The target was eL20, a protein of the large ribosomal subunit, from Nanoarchaeota. The site was a largely hydrophobic patch formed by helices, strands and the C-terminal tail, and the binder was a nanobody, numbered sequentially along its chain.

Target sequence: MEVKIYRVTGRINKVKIVHASKRKEGVITKRKIIYNFSKEVLGLNEKEVKERILSLFGSVYKVKRNNISIQEIKEIKNEDVTDQKLRKFLEMLKNGQL

Starting nanobody: QVQLQESGGGSVQAGGSLTLSCAASGYGYIILAMGWFRQAPGKENEGVAAIISSSGRTTYADSVKGRFTISRDNAKDTVYLRMNSLKPEDTAIYYCASLAVNRPSGELSAYWGQGTQVTVSS

Backbone model:
Amino acid sequence: MEVKIYRVTGRINKVKIVHASKRKEGVITKRKIIYNFSKEVLGLNEKEVKERILSLFGSVYKVKRNNISIQEIKEIKNEDVTDQKLRKFLEMLKNGQL
Amino acid sequence: QVQLQESGGGSVQAGGSLTLSCAASGYGYIILAMGWFRQAPGKENEGVAAIISSSGRTTYADSVKGRFTISRDNAKDTVYLRMNSLKPEDTAIYYCASLAVNRPSGELSAYWGQGTQVTVSS
Repeated sequence: MEVKIYRVTGRINKVKIVHASKRKEGVITKRKIIYNFSKEVLGLNEKEVKERILSLFGSVYKVKRNNISIQEIKEIKNEDVTDQKLRKFLEMLKNGQL
Repeated sequence: QVQLQESGGGSVQAGGSLTLSCAASGYGYIILAMGWFRQAPGKENEGVAAIISSSGRTTYADSVKGRFTISRDNAKDTVYLRMNSLKPEDTAIYYCASLAVNRPSGELSAYWGQGTQVTVSS
């Protein structure tokens, strides 16, 4: 099986506990903070990539899967990689022969 | 983040040899490949050689094939570039680079060192 580069875009809804003002002791207020993400990741296929991203964000950002919204998973070519340093390295390896 | 430290650069006469080394350090990453790039005055940065950590497969720029050899220390995240039959056109700043996966995020990234000068005089 050949490993491929995928661009994964989406959003993370993170609930942040915001303490009440000092005038109201003990009141807990929750806020949703939305983080947009775009990651270039290695994977075998879209299904494998999706599961890995969901698992990883759960463990790293401590976000339940229903708060992670995947907008797009797209296989991309080396020239589509936006980071110049990463693109140059991938081109030296001749298109992801990892 | 992955930090890369190059060593072994210097000045040699044409026809001579040098060996560069690069040690990778950092937490939370899996190193997939390591390699070397070079930047000569007035020229674009170019890839020189790379080695894939899992397979040991190597790749080389056409300009260095047969003269340069990349190798890896299996016990460490350290790579070497053995440069033989050096020519004045090999004069450049040589940068170690790594291709790594950030374990917390799954993101694929490339990291580069600060560079080491290689000067080949005629």

At the start, the binder's A33, F37, A97 and L99 surrounded target F89, while its CDR3 loop reached target K39, E40, L42 and V60. All structures and binding outcomes were computed, and none was checked by experiment. Each mutant was made from, and compared with, the best design up to then, called the parent sequence. Replacement positions always refer to the binder.

The first mutant carried S to G at position 105 in CDR3, where the serine grazed target K39, L56 and F57. It was predicted to lose affinity. No reliable bound arrangement emerged, perhaps because glycine left the loop too flexible.

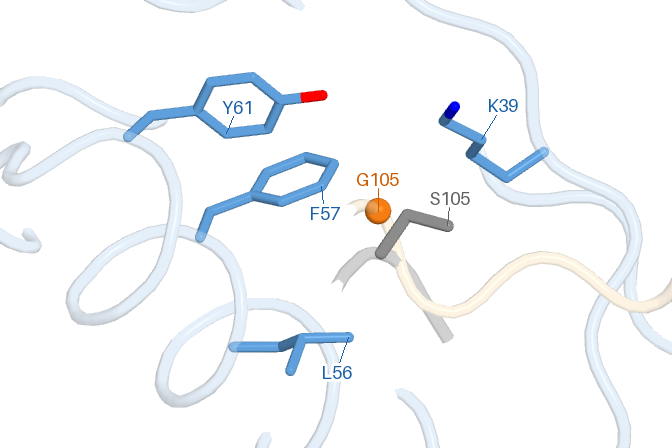
S to G at position 105 with target K39, L56, F57 and Y61, showing the old side chain in gray, the new in orange and target residues in blue. Dashes in these pictures mark polar contacts in a single prediction; the discussion ignores those that don't recur across predictions.

Two CDR3 replacements came together, P to S at position 104 and L to V at position 108. The proline had rested on target V60, and the leucine had contacted target L42 and L86 while its backbone hydrogen-bonded to that of E40. Predicted affinity decreased relative to the parent sequence. The placement became uncertain, and either lost hydrophobic contact could have been responsible.

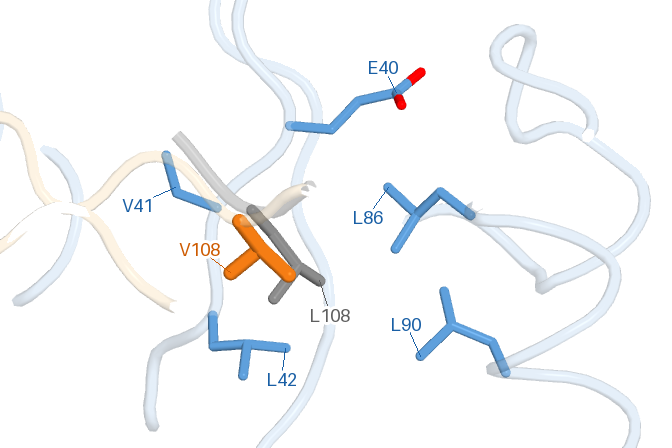
L to V at position 108 with target E40, V41, L42, L86 and L90.

In CDR1, L to F at position 32 replaced a leucine that brushed target L42 and L98. Modelled binding was weaker than that of the parent sequence. The mutant could not be placed with confidence, so poor accommodation of the ring remained only a guess.

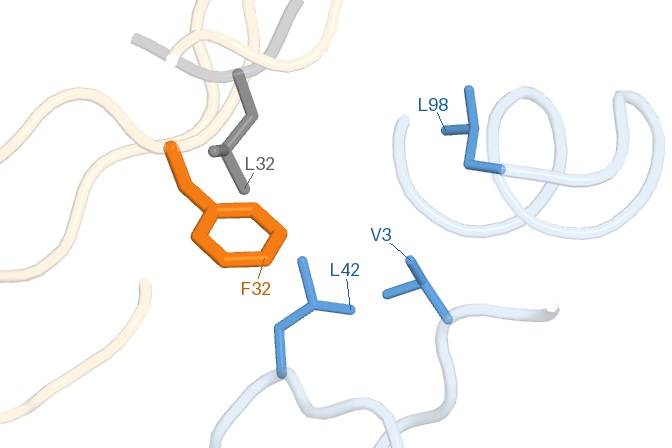
L to F at position 32 with target V3, L42 and L98.

S to D at position 105 put a negative charge where serine had lightly met target K39, L56 and F57. The mutant's predicted affinity was maintained. The aspartate formed a salt bridge with target K39, and CDR2 contacts shifted from target M92 toward L93, G96 and L98. The charge pairing may have offset a cost of giving up serine.

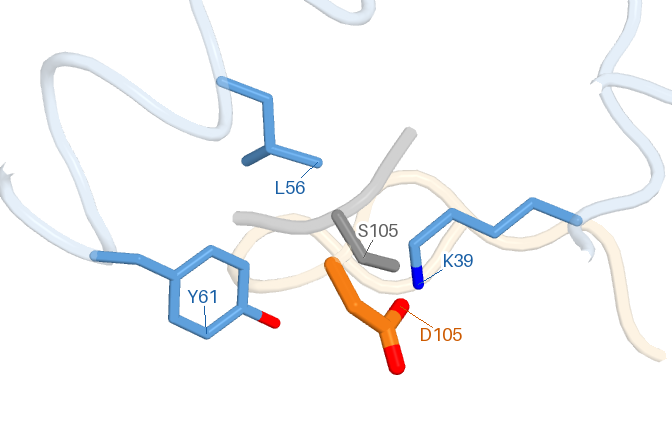
S to D at position 105 with target K39, L56 and Y61.

M to L at position 34, a CDR1 residue at the edge of target F89, was combined with S to G at position 105, near target K39, L56 and F57. This mutant was predicted to bind less tightly than the parent sequence and had no dependable pose. The glycine alone had done the same, so little was learned about the leucine.

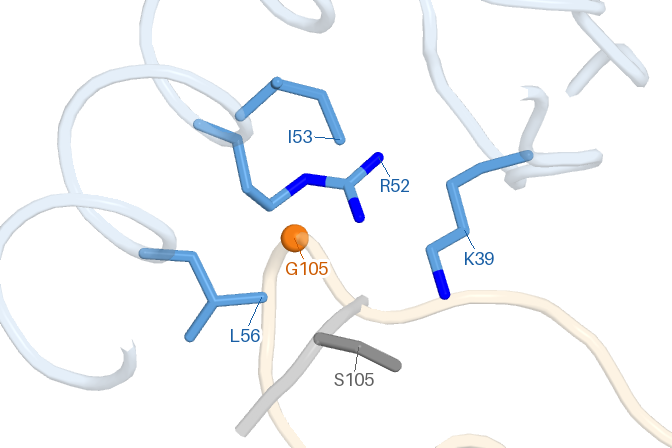
S to G at position 105 with target K39, R52, I53 and L56.

S to N at position 105 placed a neutral amide where serine had skimmed target K39, L56 and F57. The mutant bound worse in the model, with no convincing placement. Asparagine resembles aspartate in size but cannot form a salt bridge, which supported the idea that charge had compensated in the aspartate mutant.

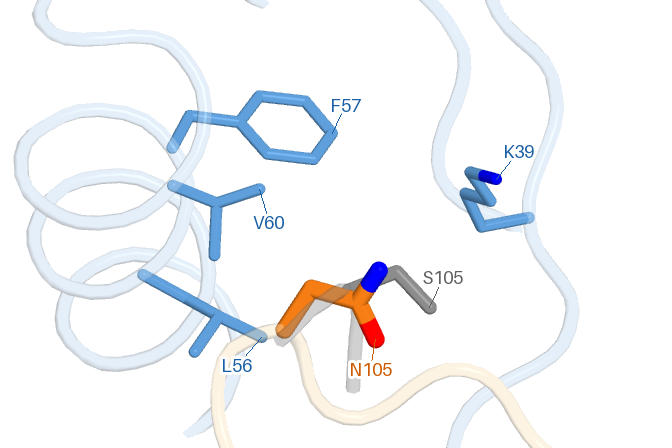
S to N at position 105 with target K39, L56, F57 and V60.

In CDR2, S to R at position 53 changed a residue with no stable target contact. The mutant was predicted to keep its affinity. The arginine also stayed clear of the target, which probably explained the tolerance. Elsewhere, binder L32 met target L98, binder T59 traded packing on target M92 for a hydrogen bond to its backbone, and binder K65 came near the like-charged target K94.

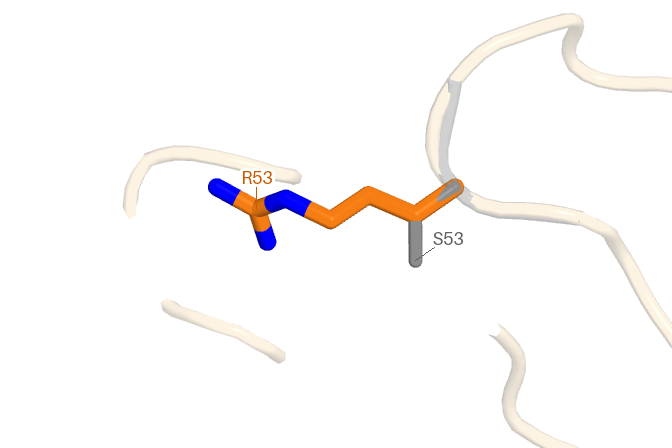
S to R at position 53, with no target residue close enough to draw.

A to G at position 97 removed a CDR3 methyl group that lay against target F89. Computed affinity held at the level of the parent sequence. The glycine made only marginal contact with F89, and the other binder residues around that ring presumably sufficed.

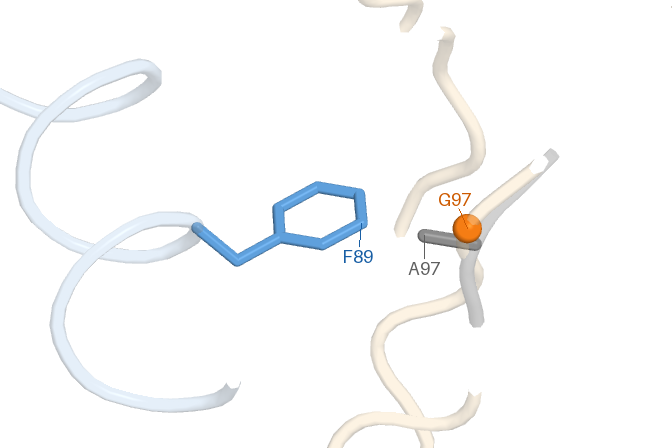
A to G at position 97 with target F89.

S to K at position 54 lengthened a CDR2 side chain that had no lasting contact with the target. Predicted binding was stronger, and this mutant became the parent sequence. The lysine just reached target L98, the last residue of the chain, where a positive charge might suit the terminal carboxylate. Binder L32 settled against L98, and binder T59 swapped its packing from target M92 to L93 while hydrogen-bonding to the M92 backbone. Similar shifts had accompanied arginine at position 53 without benefit, so they were an incomplete explanation.

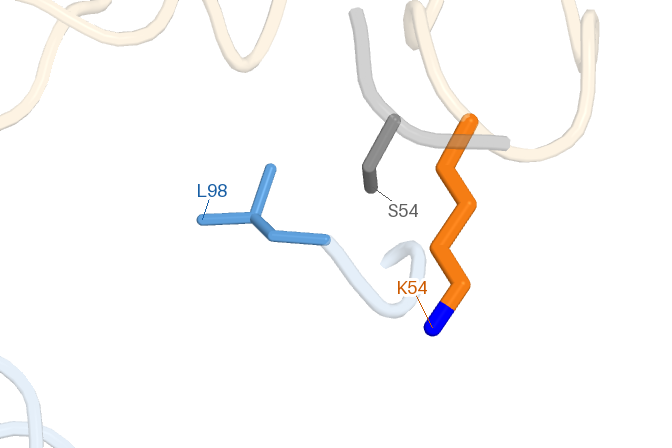
S to K at position 54 with target L98.

K to R at position 54 then exchanged that lysine, in glancing contact with target L98, for another basic residue. The mutant's modelled affinity was about unchanged. Arginine hydrogen-bonded to the L98 backbone, while binder T59 lost its packing with target L93. Either long, positive side chain seemed to serve, and lysine was retained.

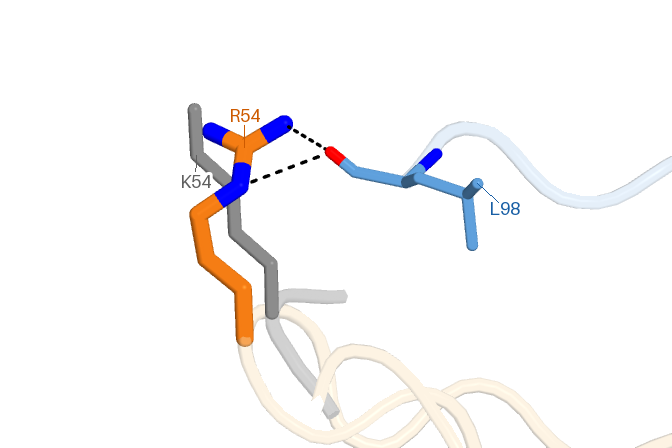
K to R at position 54 with target L98.

S to T at position 105 added a methyl group to a serine that now lay against target L56 and hydrogen-bonded through its backbone to target R52. The mutant was predicted to bind less tightly than the parent sequence. Threonine kept both interactions, and binder E107 gained packing with target K39, so the contacts did not explain the decline. Branching may have strained the loop.

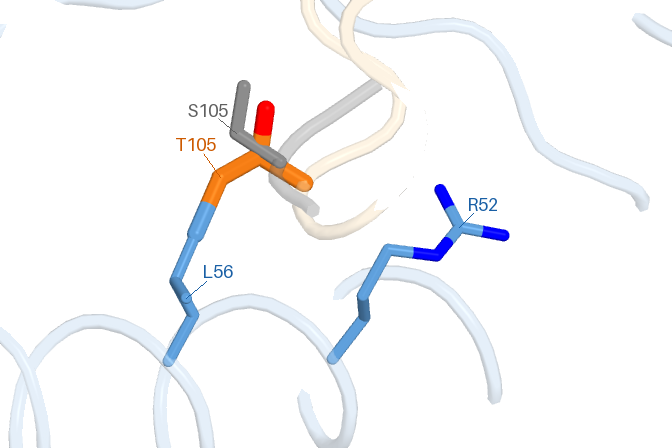
S to T at position 105 with target R52 and L56.

A to P at position 50 was paired with L to G at position 108. The CDR2 alanine had touched target M92, while the leucine had nestled among target I5, L42, L86 and L90 and paired its backbone with E40. The mutant bound worse by prediction. Proline contacted target M92 and L93, but glycine only skimmed E40, V41 and L42, and binder T59 lost its hydrogen bond. The vacated hydrophobic pocket was a plausible cause, although the two replacements were not separated.

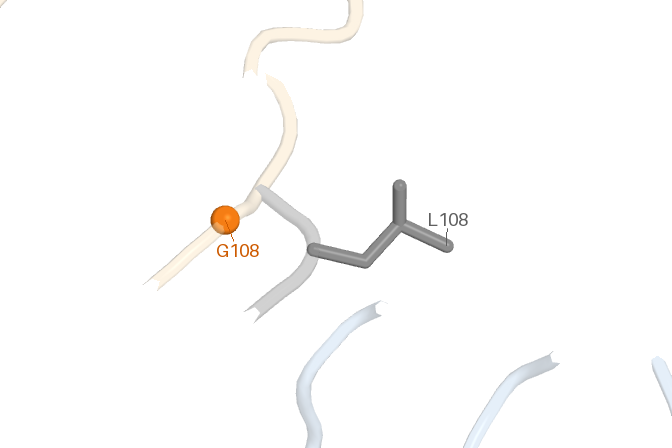
L to G at position 108, with no target residue close enough to draw.

G to A at position 35 and S to A at position 98 changed CDR1 and CDR3 residues that both bordered target F89. The mutant was predicted to lose affinity. Binder A35 pressed on F89, A98 remained peripheral, and T59 lost its contacts with target M92 and L93. Extra bulk beside the ring may have displaced the binder, but neither replacement was tested alone.

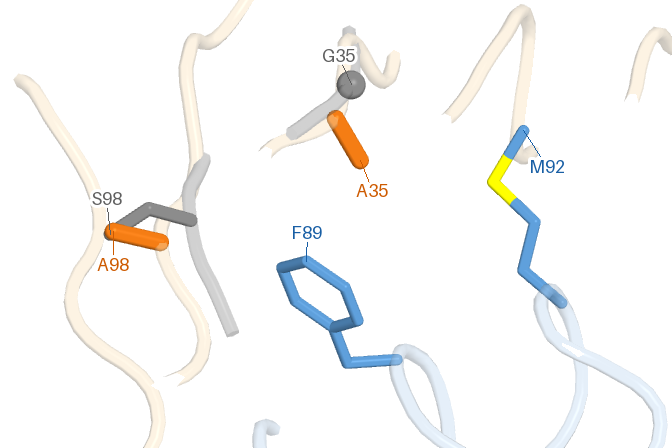
G to A at position 35 and S to A at position 98 with target F89 and M92.

T to Y at position 59 replaced the CDR2 threonine that hydrogen-bonded to the target M92 backbone and touched L93. Predicted affinity was maintained relative to the parent sequence. Tyrosine kept the L93 contact without the hydrogen bond. Binder I52 moved from target G96 to L93 and L98, while binder A33 left L93. The new packing may have balanced the losses.

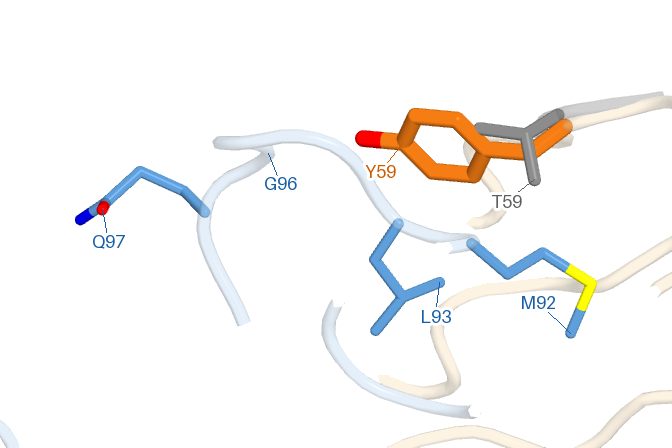
T to Y at position 59 with target M92, L93, G96 and Q97.

A to Y at position 110 enlarged a CDR3 residue that sat against target K85 and L86. Computed binding was weaker than that of the parent sequence. Tyrosine kept those contacts and added packing and a hydrogen bond with target D83. However, binder A33, L99 and L108 lost contact with target F89, L90 and L86, respectively, suggesting that the ring had wedged the hydrophobic surfaces apart.

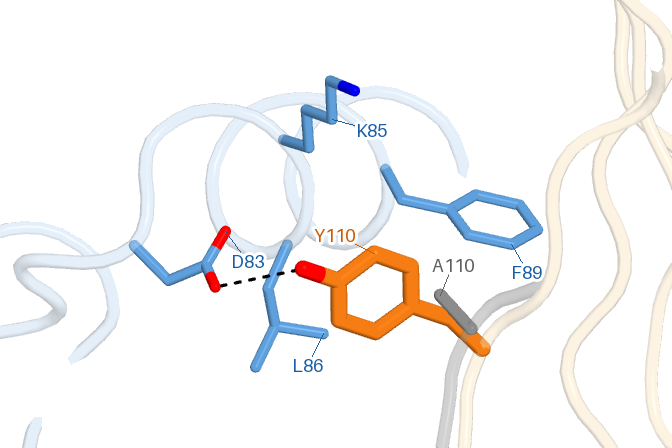
A to Y at position 110 with target D83, K85, L86 and F89.

N to Y at position 102 changed a CDR3 residue that had no consistent target contact. Predicted affinity increased, and the mutant became the parent sequence. Tyrosine only grazed target L56, but binder R103 gained a backbone hydrogen bond to target R52 and binder E107 packed against target K39, while binder L108 left target L90. The ring may have helped by settling the loop.

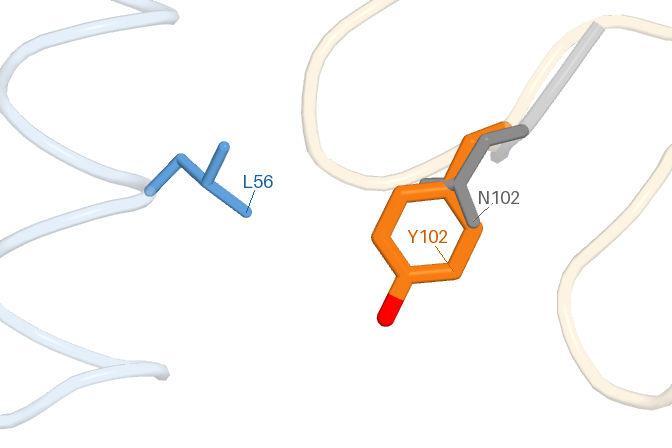
N to Y at position 102 with target L56.

S to T at position 53 and A to S at position 100 altered CDR2 and CDR3 residues that both stood clear of the target. The mutant was predicted to bind more tightly, and both replacements entered the parent sequence. Neither new residue made a steady contact, although binder I52 gained one with target Q97. The effect was probably indirect and could not be assigned to either replacement.

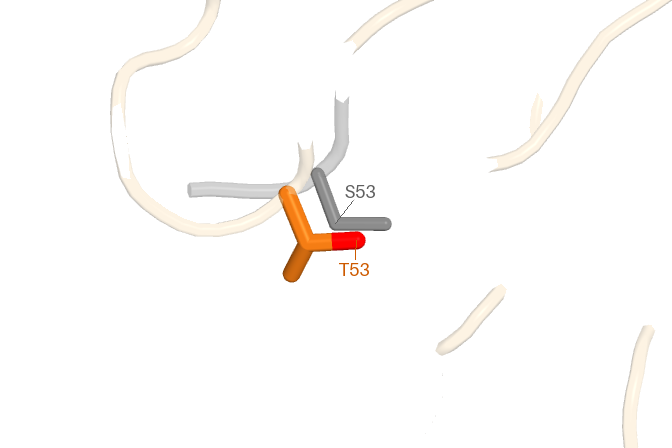
S to T at position 53, with no target residue close enough to draw.

G to V at position 106 added a side chain where the CDR3 backbone hydrogen-bonded to that of target L42. The mutant bound far worse in the model. Valine kept that bond and contacted target R52, but the R103 hydrogen bond to R52 disappeared, as did packing of binder E107 with target K39 and binder I52 with target Q97. The loop probably needed glycine's small size or backbone freedom.

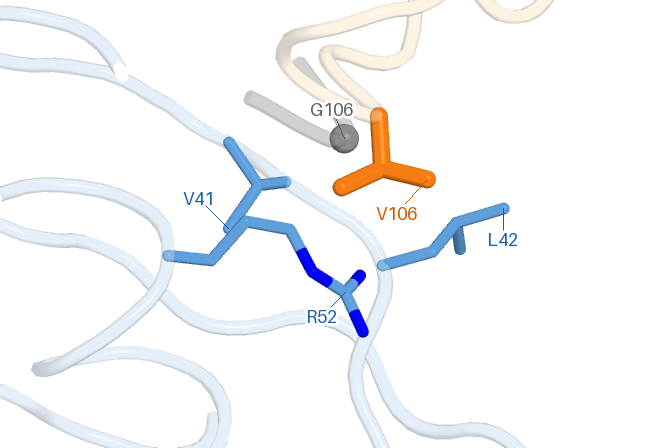
G to V at position 106 with target V41, L42 and R52.

P to Y at position 104 replaced a proline that now only brushed target R52, L56 and V60. The mutant was predicted to keep its affinity, and the parent sequence stayed unchanged. Tyrosine lay against target V60, suggesting that either ring could cover this hydrophobic spot.

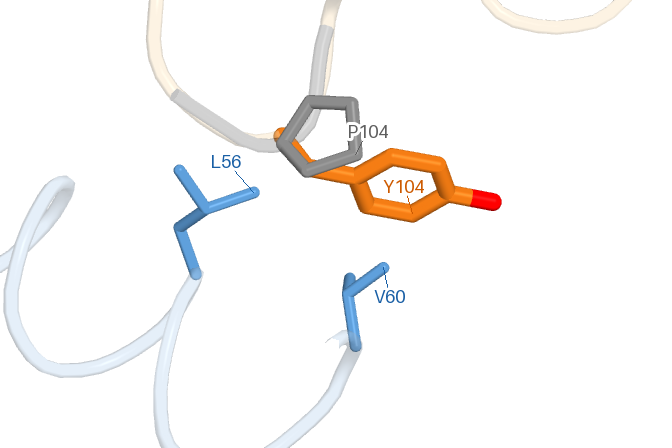
P to Y at position 104 with target L56 and V60.

The best design overall carried T53, K54, S100 and Y102. Its predicted binding was far better than that of the starting nanobody, with moderate confidence in the modelled interface.

Final nanobody: QVQLQESGGGSVQAGGSLTLSCAASGYGYIILAMGWFRQAPGKENEGVAAIITKSGRTTYADSVKGRFTISRDNAKDTVYLRMNSLKPEDTAIYYCASLSVYRPSGELSAYWGQGTQVTVSS

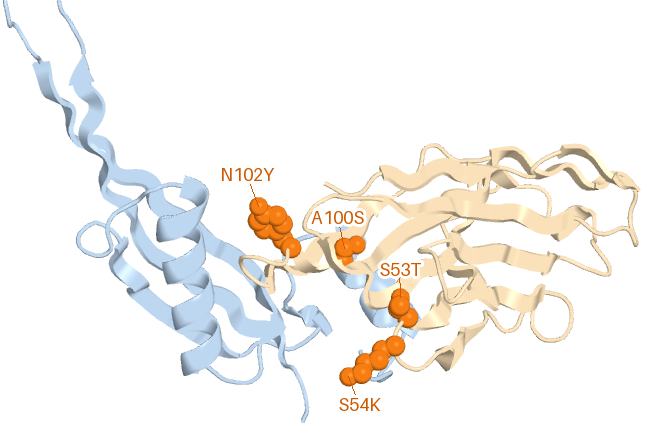
The final complex, with the target in pale blue, the binder in pale orange and side chains that differ from the start as orange spheres.

Overall, the predictions favored a hydrophobic core with binder A33, F37, A97 and L99 around target F89, A50 against target M92, and L108 among target I5, L42 and L86. CDR3 was held by backbone hydrogen bonds from positions 103, 106 and 108 to target R52, L42 and E40, respectively, and by a salt bridge from binder E107 to target K39. The gains came at the margins, from a long basic residue at position 54, tyrosine at 102, and the pairing of T53 with S100.

The predictions also favored glycine at position 106, serine or aspartate at 105 and a small residue at 110, while tolerating glycine at 97 and tyrosine at 59 or 104. They argued against valine at 106 above all, and against glycine, asparagine or threonine at 105, phenylalanine at 32 and tyrosine at 110. Shortening L108 and adding bulk at position 35 were also suspect, although each was tested only alongside another replacement.